# Fitting an antibody to an arginine-rich beta helix

Arginine is a demanding partner. Its charged tip invites salt bridges and hydrogen bonds, while its flat faces and long stem offer surfaces to pack against. How should an antibody cover a site where several arginines sit among hydrophobic side chains and exposed backbone?

Our target is a right-handed beta helix domain-containing protein from Actinomycetes, possibly just one domain of it. The binder is an antibody Fv. Every structure and binding outcome here is computed rather than measured.

Target sequence: MTVRTGSFAGGSIQVVQGGSARVIRSEITHDILFDENNGAISASRNEIGGNLQAFQNTGGVSISRNVIDGNLQCKENVPAPTGGGNIVQGEKEDQCENL

Starting design: VH: QVQLVQSGAEVKKPGASVKVSCKASGYGSIILFVSWVRQAPGQGLEWMGVINIDGDADYAQKLQGRVTMTTDTSTSTAYMELRSLRSDDTAVYYCARDTWKGLDVWGQGTTVTVSS VL: DIQMTQSPSSLSASVGDRVTITCRASEDIDEDLSWYQQKPGKAPKLLIYAADKLQTGVPSRFSGSGSGTDFTLTISSLQPEDFATYYCQQLYDDYTFGQGTKLEIK

Predicted starting complex, target first:
């Protein structure tokens, strides 16, 4: 799944039990959820009105330079998420506390 | 409207360091990401790195180890320091507001000349 | 690093001409491509973002197209103020610029 540069989502984005996902330079009104995916996951330079959540992904997770109004939450991803430079109004939690 | 105002021209000797400042002005102008770009005389543009408002920086691989970017949120100022200067670091150095669209507001540029 | 190759390196044209400048990325960058205009002694100015979206305040004679690796900037009817150097930039990874295209008056 790819959300192309300059896209707008008026709700949430959910990628669950899938393969790869890429969300790049887009506006998302609510949450992004990546849950139980087995391909490469990336989210970069997005403006997110809610939370960015990555749970139990096994294909690699990269989260870089997003602006997140809620929390950045990452749990049970193997390997652990990489990236950095995110601006988070809420909290950077668990595996993503230093991203 | 937000404006980026950079520090003045500098002349340096090889082996020295230079620190260029970039002050954001304009009411309500909060800049979340600042990129630095340089341009050698008669040459194209070269990206140097990006820093966010929290002080997290990511540098171009070519410059890793020689460049440091910092911010001072109390003065709305970003800084770029380039160390161990060589003659081929002679360039105009720009700061720019870095948004998801790209570099949409640029400073006026700071000329740095490195000569013996 | 992702390499950006612009073509041509320089171009002579007359006022009123249609001008096309191309940019090729060394790998797929989706639409993460911006175009800039730079006049001598001035900072660059953002023209096009997301490959085909016009920046606020930029005249409608400028347009962009492309996706993946091949991108085009078009000026539909060249004006005297359009003589400048044009740069593409990929924003997919650590930013890189094309080498520039100098547009000169014929």
């Amino acid at each position: 799944m790819t959300v192309r540069t300059g896209s707008f989502a008026g709700g949430s984005i959910q990628v669950v039990q899938g393969g790869s996902a890429r969300v790049i330079r887009s506006e998302i009104t609510h949450d992004i959820l990546f849950d139980e995916n087995n391909g490469a996951i990336s989210a970069s330079r997005n403006e997110i009105g809610g939370n960015l959540q990555a749970f139990q992904n096994t294909g690699g997770v990269s989260i870089s330079r997003n602006v997140i109004d809620g929390n950045l939450q990452c749990k049970e991803n193997v390997p652990a998420p990489t990236g950095g430079g995110n601006i988070v109004q809420g909290e950077k939690e668990d595996q993503c506390e230093n991203l | 409207q937000v404006q980026l105002v950079q520090s003045g021209a500098e002349v340096k000797k090889p082996g020295a360091s230079v620190k260029v400042s970039c002050k954001a002005s304009g009411y309500g102008s909060i800049i979340l990401f600042v990129s630095w770009v340089r341009q050698a005389p008669g040459q194209g543009l070269e990206w140097m790195g990006v820093i966010n408002i929290d002080g997290d920086a990511d540098y171009a691989q070519k410059l890793q180890g020689r460049v440091t970017m910092t911010t001072d949120t109390s003065t709305s100022t970003a800084y770029m320091e380039l160390r161990s200067l060589r003659s081929d670091d002679t360039a105009v150095y720009y700061c720019a507001r870095d948004t998801w669209k790209g570099l949409d507001v640029w400073g006026q540029g700071t000329t740095v000349t490195v000569s013996s | 690093d992702i390499q950006m190759t612009q073509s041509p390196s320089s171009l002579s044209a007359s006022v009123g001409d249609r001008v096309t400048i191309t940019c090729r990325a060394s790998e797929d960058i989706d639409e993460d491509l911006s175009w800039y205009q730079q006049k001598p002694g001035k900072a660059p100015k953002l023209l096009i973002y997301a490959a085909d979206k016009l920046q606020t305040g930029v005249p409608s004679r400028f347009s962009g197209s492309g996706s993946g690796t091949d991108f085009t900037l078009t000026i539909s009817s060249l004006q005297p103020e359009d003589f400048a150097t044009y740069y593409c930039q990929q924003l997919y990874d650590d930013y890189t610029f094309g080498q520039g295209t100098k547009l000169e008056i014929k």

Numbering runs sequentially along each chain. Binder residues carry a VH or VL label, and unlabelled residues belong to the target. A script chooses the mutations, and each mutant is compared with the parent sequence, the best design so far.

Initially, VH faces Arg45, Arg65, Val67, Gly85 and Ile87, while VL faces Arg4, Thr5 and Arg22. Both CDR3 loops converge on Arg25.

## 1. VH L32Y, I53L; VL D30Y, E31H

Problem: VH Leu32 packs against Val67 and Ile87, and VH Ile53 against Ile87. VL Asp30 and Glu31 form salt bridges with Arg22 and Arg4, respectively. Do these mutations raise, lower or preserve predicted binding?

Solution: They raise it, and this mutant becomes the parent sequence. VH Tyr32 keeps the hydrophobic contacts, though VH Leu53 only grazes Ile87. VL Tyr30 and His31 rest against their arginines, while VL Asp52 picks up a salt bridge to Arg4, possibly compensating for the lost charge pairs.

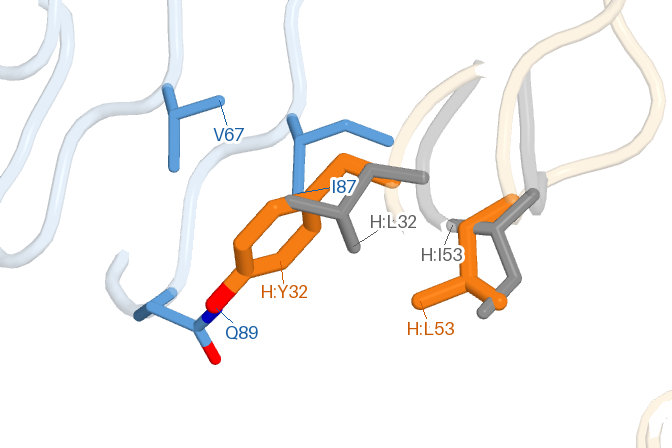
VH L32Y and I53L near Val67, Ile87 and Gln89, with old side chains gray, new ones orange and target residues blue. Here and below, any dashes link polar atoms that lie close in one sampled model; the text counts only contacts that most of the models share.

## 2. VH F33Y; VL Y30H, D52S, Y92S

Problem: VH Phe33 lies against Arg65. VL Tyr30 packs on Arg22, VL Tyr92 brushes it, and VL Asp52 pairs with Arg4. Would ordering this mutant give a better predicted binder?

Solution: No, a worse one. VH Tyr33 adds backbone hydrogen bonds to Arg65, Asn66 and Gly85, and VL His30 stays on Arg22. Neither serine holds a contact, so losing the Arg4 salt bridge may outweigh the gains.

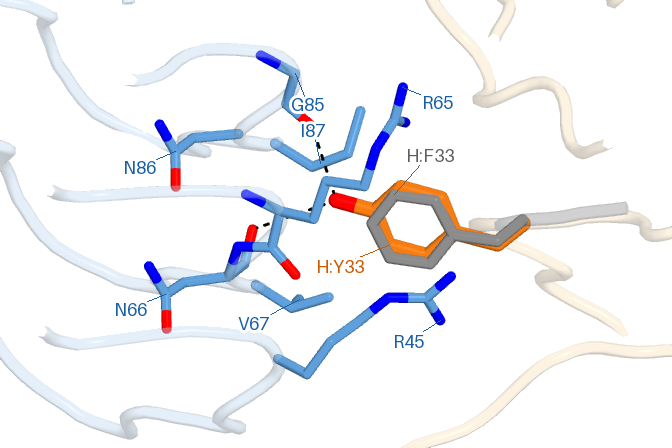
VH F33Y beside Arg65, Asn66, Gly85 and Ile87.

## 3. VH F33I, D56E; VL Y30W

Problem: VH Phe33 contacts Arg65, VH Asp56 contacts Gly85, and VL Tyr30 contacts Arg22. In which direction do these mutations push predicted binding?

Solution: Sharply downward. VH Glu56 hydrogen-bonds to the Gly85 backbone, but VH Ile33 hardly reaches its neighbours and VL Trp30 shifts to Thr2. Losing aromatic packing on Arg65 and Arg22 is a plausible cause.

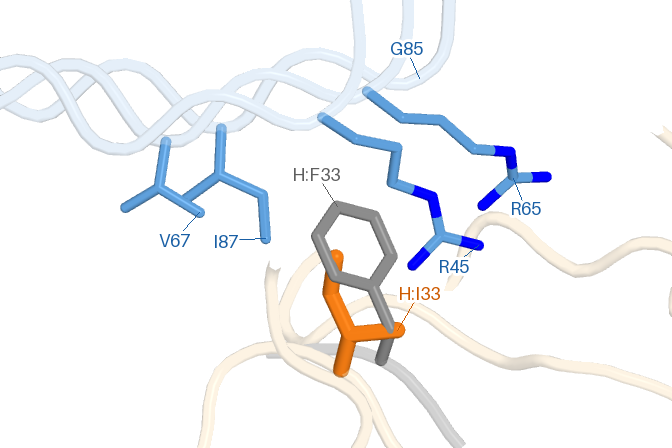
VH F33I near Arg45, Arg65 and Ile87.

## 4. VH Y32K, D98E; VL D32E

Problem: VH Tyr32 covers Val67 and Ile87, VH Asp98 pairs with Arg45, and VL Asp32 engages Thr5 and Arg22. Is modelled binding raised, lowered or preserved?

Solution: Greatly lowered. VH Lys32 loses Val67. VH Glu98 retains Arg45, while VL Glu32 switches its salt bridge to Arg25. VH Thr99 loses its backbone hydrogen bond to Arg25 and VH Trp100 leaves Glu27, suggesting that the longer acids disturb CDR-H3.

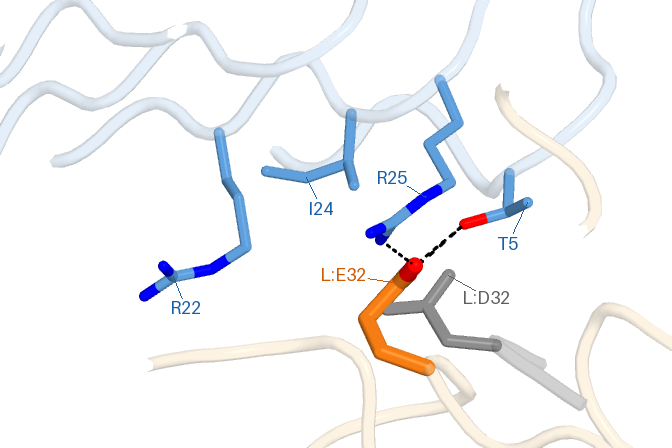
VL D32E among Thr5, Arg22, Ile24 and Arg25.

## 5. VH D56N, D58E; VL H31Q, L91G

Problem: VH Asp56 touches Gly85, VH Asp58 pairs with Arg65, and VL His31 lies on Arg4. VL Leu91 packs against Arg25 and hydrogen-bonds to it through the backbone. Should we expect a better binder?

Solution: No, a roughly equivalent one is predicted, so the parent sequence stays. VH Asn56 and Glu58 keep the old contacts, and VL Gly91 preserves the backbone bond, which needs no side chain. VL Gln31 gains hydrogen bonds to Thr5 as VL Asp32 loses its own, perhaps an even trade.

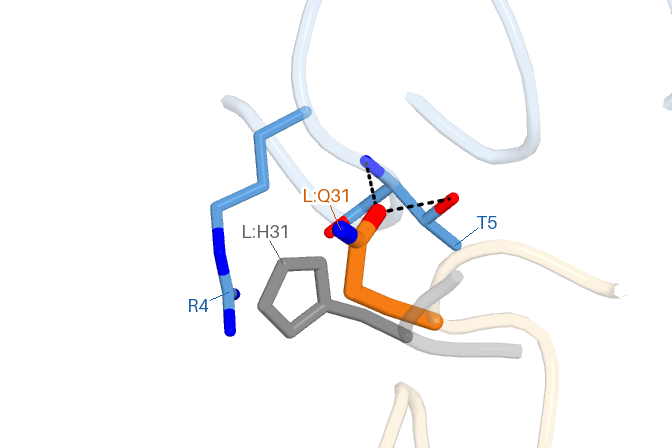
VL H31Q beside Arg4 and Thr5.

## 6. VH Y32F, G102S; VL D32Y

Problem: VH Tyr32 rests on Val67 and Ile87, VH Gly102 skims Arg25, and VL Asp32 contacts Thr5 and Arg22. Which way does predicted binding move?

Solution: Far downward, and no reliable complex emerges. Without contacts to inspect, we can only suspect that VH Ser102 and the bulky VL Tyr32 crowd the space around Arg25.

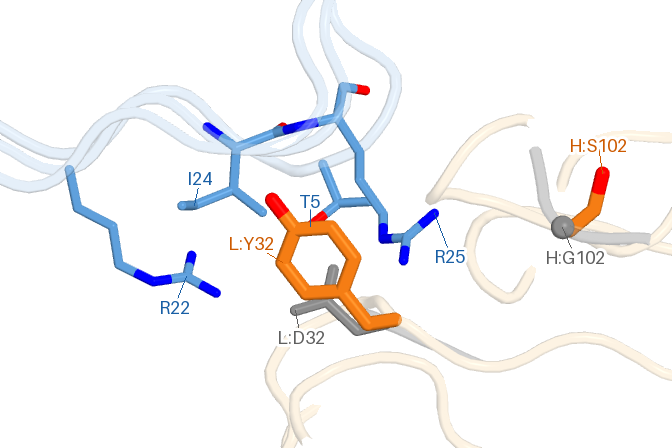
VL D32Y and VH G102S overlaid on the parent pose near Thr5, Arg22 and Arg25.

## 7. VH N52G; VL L91K, Y95F

Problem: VH Asn52 hydrogen-bonds to the Gly85 backbone and touches Ile87. VL Leu91 holds Arg25, and VL Tyr95 hydrogen-bonds to Arg25 and Arg45. Does predicted binding rise, fall or hold?

Solution: It falls steeply, leaving the pose uncertain. The mutations remove hydrogen-bonding groups and put a positive charge near Arg25, and either could be costly.

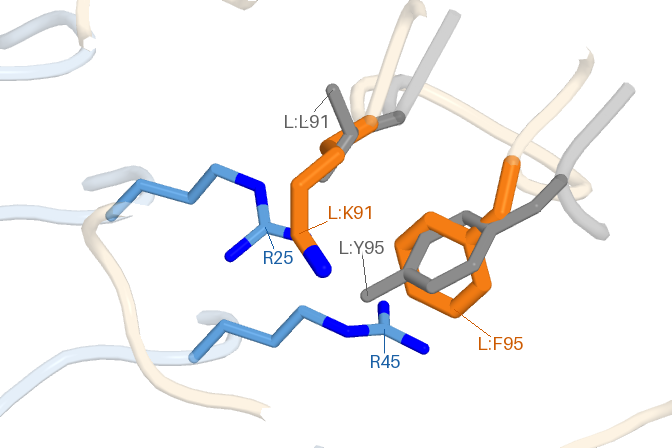
VL Y95F and L91K near Arg25 and Arg45.

## 8. VH Y32S, F33E, G102E; VL H31E

Problem: VH Tyr32 and Phe33 cover Val67, Ile87 and Arg65. VH Gly102 borders Arg25, and VL His31 meets Arg4. Would this mutant be a better binder by prediction?

Solution: No, a much worse one, with no dependable pose. Extra acids might seem suited to arginines, but they apparently cannot make up for stripping the rings from CDR-H1 or filling VH position 102.

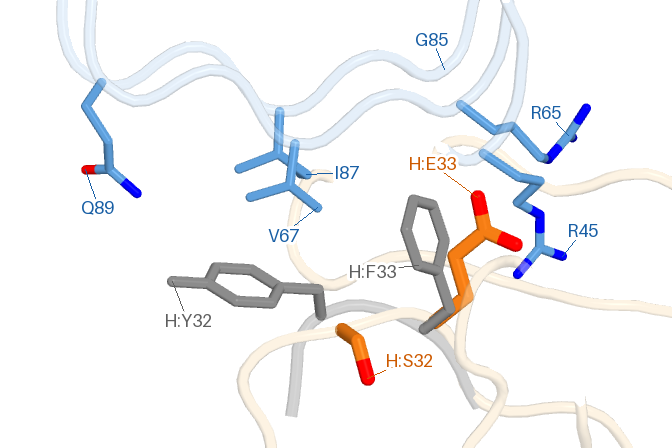
VH F33E and Y32S overlaid on the parent pose near Arg65, Val67 and Ile87.

## 9. VH F33Q, L53W; VL Y95S

Problem: VH Phe33 sits against Arg65, VH Leu53 lightly touches Ile87, and VL Tyr95 links Arg25 and Arg45. Where do these mutations send computed binding?

Solution: Steeply downward, with no convincing placement on the target. VL Ser95 retains a hydroxyl but probably lacks the reach, and VH Gln33 gives up a broad packing surface.

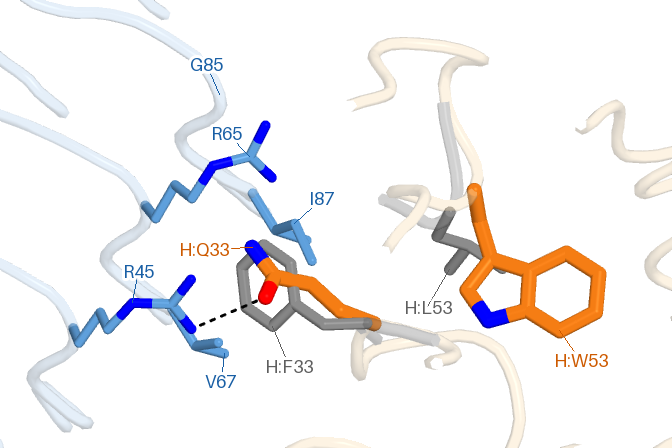
VH F33Q and L53W near Arg65, Val67 and Ile87.

## 10. VH D58Q; VL D32A, L91G

Problem: VH Asp58 forms a salt bridge with Arg65, VL Asp32 engages Thr5 and Arg22, and VL Leu91 contacts Arg25. Is predicted binding raised, lowered or preserved?

Solution: Raised, making this the new parent sequence. VH Gln58 hydrogen-bonds to Arg65, VL Ala32 just brushes Arg25, and VL Gly91 keeps the backbone bond. VH Asp98 gains a backbone hydrogen bond to Arg45, and VH Trp100 reaches Ser26. Smaller side chains may let the loops settle, although VL L91G also appears in the neutral mutant 5.

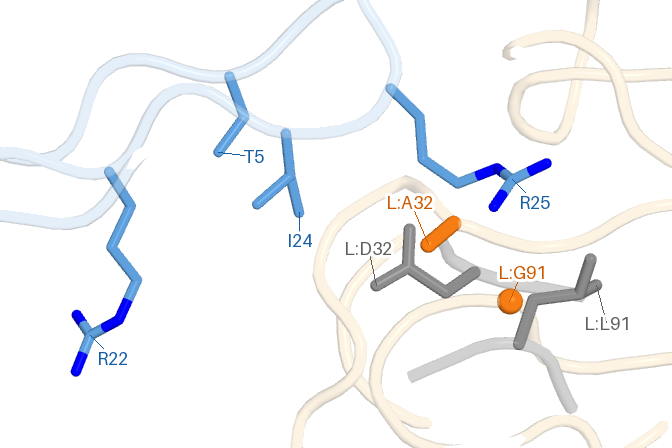
VL D32A and L91G near Thr5, Arg22, Ile24 and Arg25.

## 11. VH Q58M, W100S, G102R

Problem: VH Gln58 hydrogen-bonds to Arg65, and VH Gly102 lies at the edge of Arg25. VH Trp100 spreads across Ser7, Arg25, Ser26, Glu27 and Glu47. Would ordering this mutant get us a better predicted binder?

Solution: No, a far worse one, without a trustworthy pose. Serine cannot cover the tryptophan's footprint, and VH Arg102 probably repels Arg25.

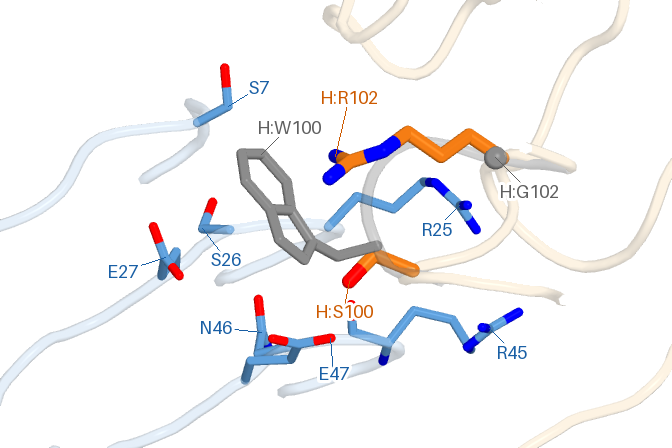
VH W100S and G102R overlaid on the parent pose near Arg25, Ser26, Glu27 and Glu47.

## 12. VH F33G, D56N; VL Y92F, D94E

Problem: VH Phe33 packs against Arg65 and Val67, and VH Asp56 against Gly85. VL Tyr92 hydrogen-bonds to Arg22 and touches Ile24, while VL Asp94 has no lasting contact. In which direction is binding predicted to go?

Solution: Strongly downward, and the complex is not reliably modelled. Removing the VH Phe33 ring is the leading suspect, since the other mutations are conservative.

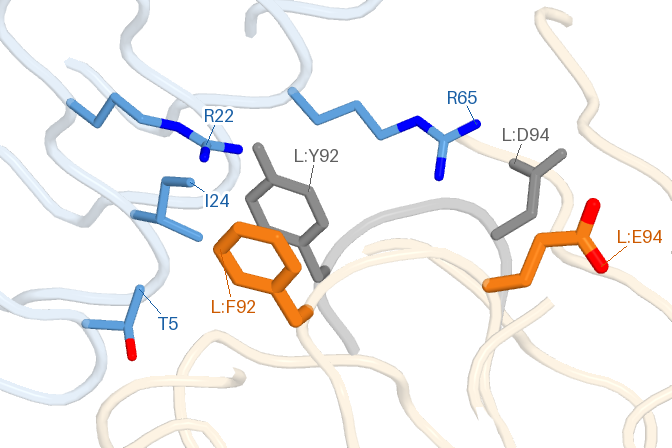
VL Y92F and D94E with Thr5, Arg22, Ile24 and Arg65.

## 13. VH D56T, G102A; VL G91D

Problem: VH Asp56 rests on Gly85. VH Gly102 grazes Arg25, and VL Gly91 hydrogen-bonds to that arginine through its backbone. Do the mutations raise, lower or preserve modelled binding?

Solution: They lower it greatly, even though VL Asp91 and VH Asp98 gain salt bridges to Arg25. VH Ala102 still only grazes it. VH Thr56 loses Gly85, VH Asn52 leaves Ile87, and VL Tyr30 and His31 release Ile24. Added bulk at the centre may loosen both flanks.

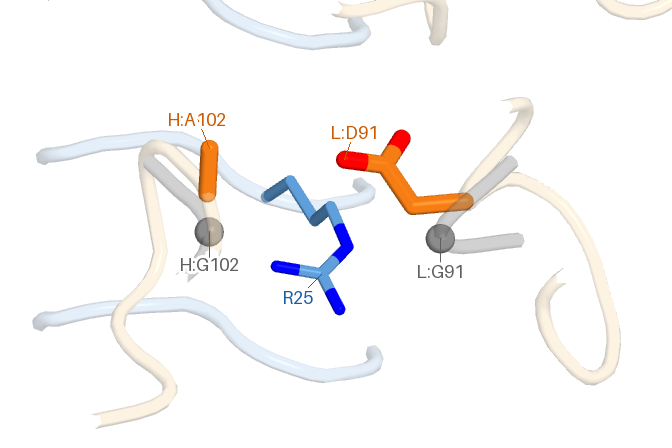
VL G91D and VH G102A beside Arg25.

## 14. VH D98N, T99L; VL A32I, D94N

Problem: VH Asp98 pairs with Arg45, and the VH Thr99 backbone hydrogen-bonds to Arg25. VL Ala32 skims Arg25, while VL Asp94 makes no steady contact. Is a better binder predicted?

Solution: No, a much worse one, whose pose is unresolved. VH Asn98 cannot form a salt bridge, and VH Leu99 and VL Ile32 may crowd Arg25.

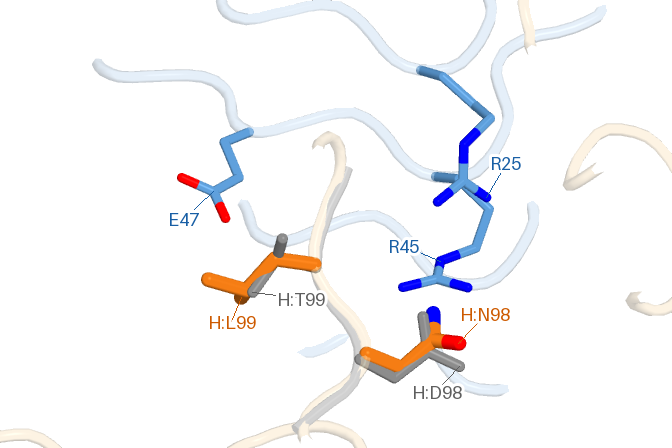
VH T99L and D98N overlaid on the parent pose near Arg25, Arg45 and Glu47.

## 15. VH D54M, D56T, Q58F; VL A32D

Problem: VH Asp54 brushes Asn86 and Ile87, VH Asp56 touches Gly85, and VH Gln58 hydrogen-bonds to Arg65. VL Ala32 borders Arg25. Which way do these mutations push predicted binding?

Solution: Far downward. VH Met54 packs on Ile87, VH Thr56 on Gly85, and VH Phe58 on Arg65 and Gly85. VL Asp32 pairs with Arg25. However, VH Asp98 loses its salt bridge and backbone bond to Arg45, which may matter more than these additions.

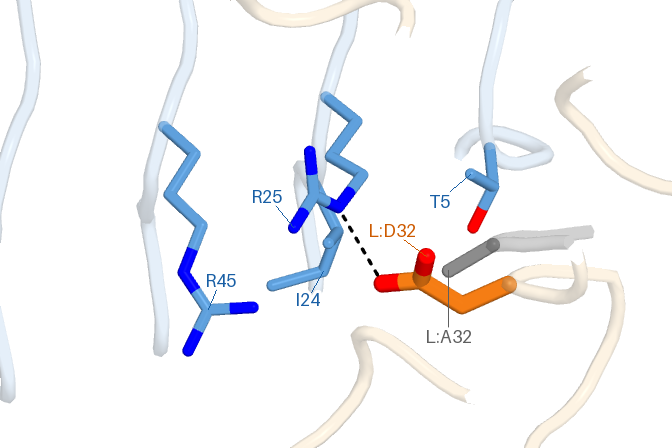
VL A32D among Thr5, Ile24, Arg25 and Arg45.

## 16. VH D56N; VL Y30W, A32Q

Problem: VH Asp56 contacts Gly85, VL Tyr30 holds Arg22 and Ile24, and VL Ala32 lightly meets Arg25. Does computed binding rise, fall or hold?

Solution: It falls. VH Asn56 stays on Gly85, and VL Gln32 hydrogen-bonds to Thr5 and the Ile24 backbone. VL Trp30 moves to the stretch from Thr2 to Thr5, abandoning Arg22 as in mutant 3. That shift, or VH Asp98 losing its backbone bond to Arg45, could explain the decline.

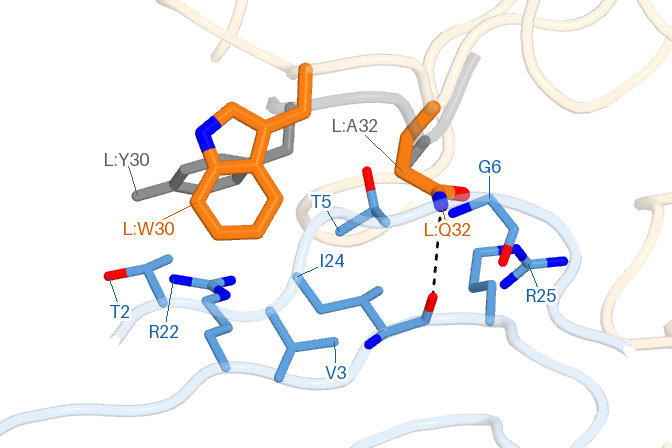
VL Y30W and A32Q near Thr2, Thr5, Arg22, Ile24 and Arg25.

## 17. VH Y32L; VL Y30D, Y92F

Problem: VH Tyr32 covers Val67 and Ile87. VL Tyr30 and Tyr92 both hydrogen-bond to Arg22 and pack against Ile24. Would ordering this mutant give a better predicted binder?

Solution: Yes, a better one, and it replaces the parent sequence. VL Asp30 bridges Arg4 and Arg22, VL Asp28 also engages both, and VL Phe92 packs on Arg22 and Ile24. VH Leu32 keeps Val67 while VH Phe33 takes up Ile87. Pairing acids with a ring around Arg22 may offset the hydrogen bonds that VL Tyr95 loses to Arg25 and Arg45.

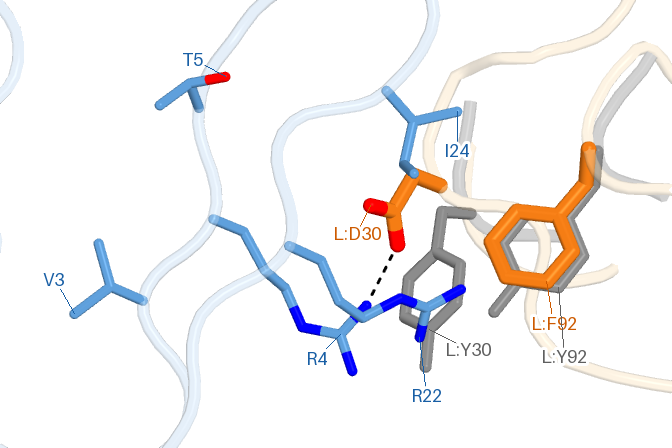
VL Y30D and Y92F near Arg4, Arg22 and Ile24.

## What this target wants

Mutant 17 is the best design overall, with a confidently modelled interface and far better predicted binding than the start. It carries VH I53L and D58Q with VL E31H, D32A, L91G and Y92F, while VH Leu32 and VL Asp30 are back to their original identities.

Final design: VH: QVQLVQSGAEVKKPGASVKVSCKASGYGSIILFVSWVRQAPGQGLEWMGVINLDGDAQYAQKLQGRVTMTTDTSTSTAYMELRSLRSDDTAVYYCARDTWKGLDVWGQGTTVTVSS VL: DIQMTQSPSSLSASVGDRVTITCRASEDIDHALSWYQQKPGKAPKLLIYAADKLQTGVPSRFSGSGSGTDFTLTISSLQPEDFATYYCQQGFDDYTFGQGTKLEIK

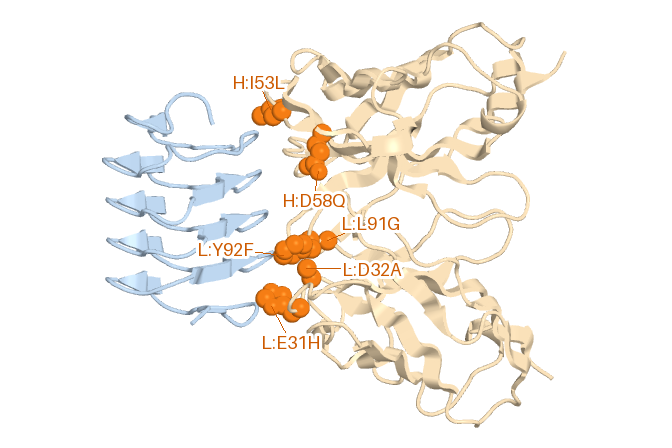
The final complex, with the target pale blue, the binder pale orange and side chains that differ from the start as orange spheres.

Because mutations always arrive in groups, preferences at single positions are inferences. At the centre, the predictions favor small residues around Arg25: VL Ala32, VL Gly91 and VH Gly102. Backbone hydrogen bonds from VH Thr99, VH Trp100 and VL Gly91 hold that arginine, and VH Asp98 pairs with both it and Arg45. The broad VH Trp100 ring covers the neighbouring loop, and VL Tyr95 packs against Arg45.

On one flank, they favor hydrophobic VH Leu32 and Phe33 over Val67, Ile87 and Arg65, with polar VH Asn52 and Gln58 hydrogen-bonding to Gly85 and Arg65. On the other, they favor acidic VL Asp28 and Asp30 facing Arg4 and Arg22, aromatic VL Phe92 against Arg22 and Ile24, and VL His31 hydrogen-bonding along Ile24 to Ser26.

The predictions argue against replacing VH Phe33 or Gly102, placing tryptophan at VL position 30, and adding bulk or positive charge beside Arg25. Extra acids are no sure gain either, since several mutants make new salt bridges to Arg25 and still fare far worse.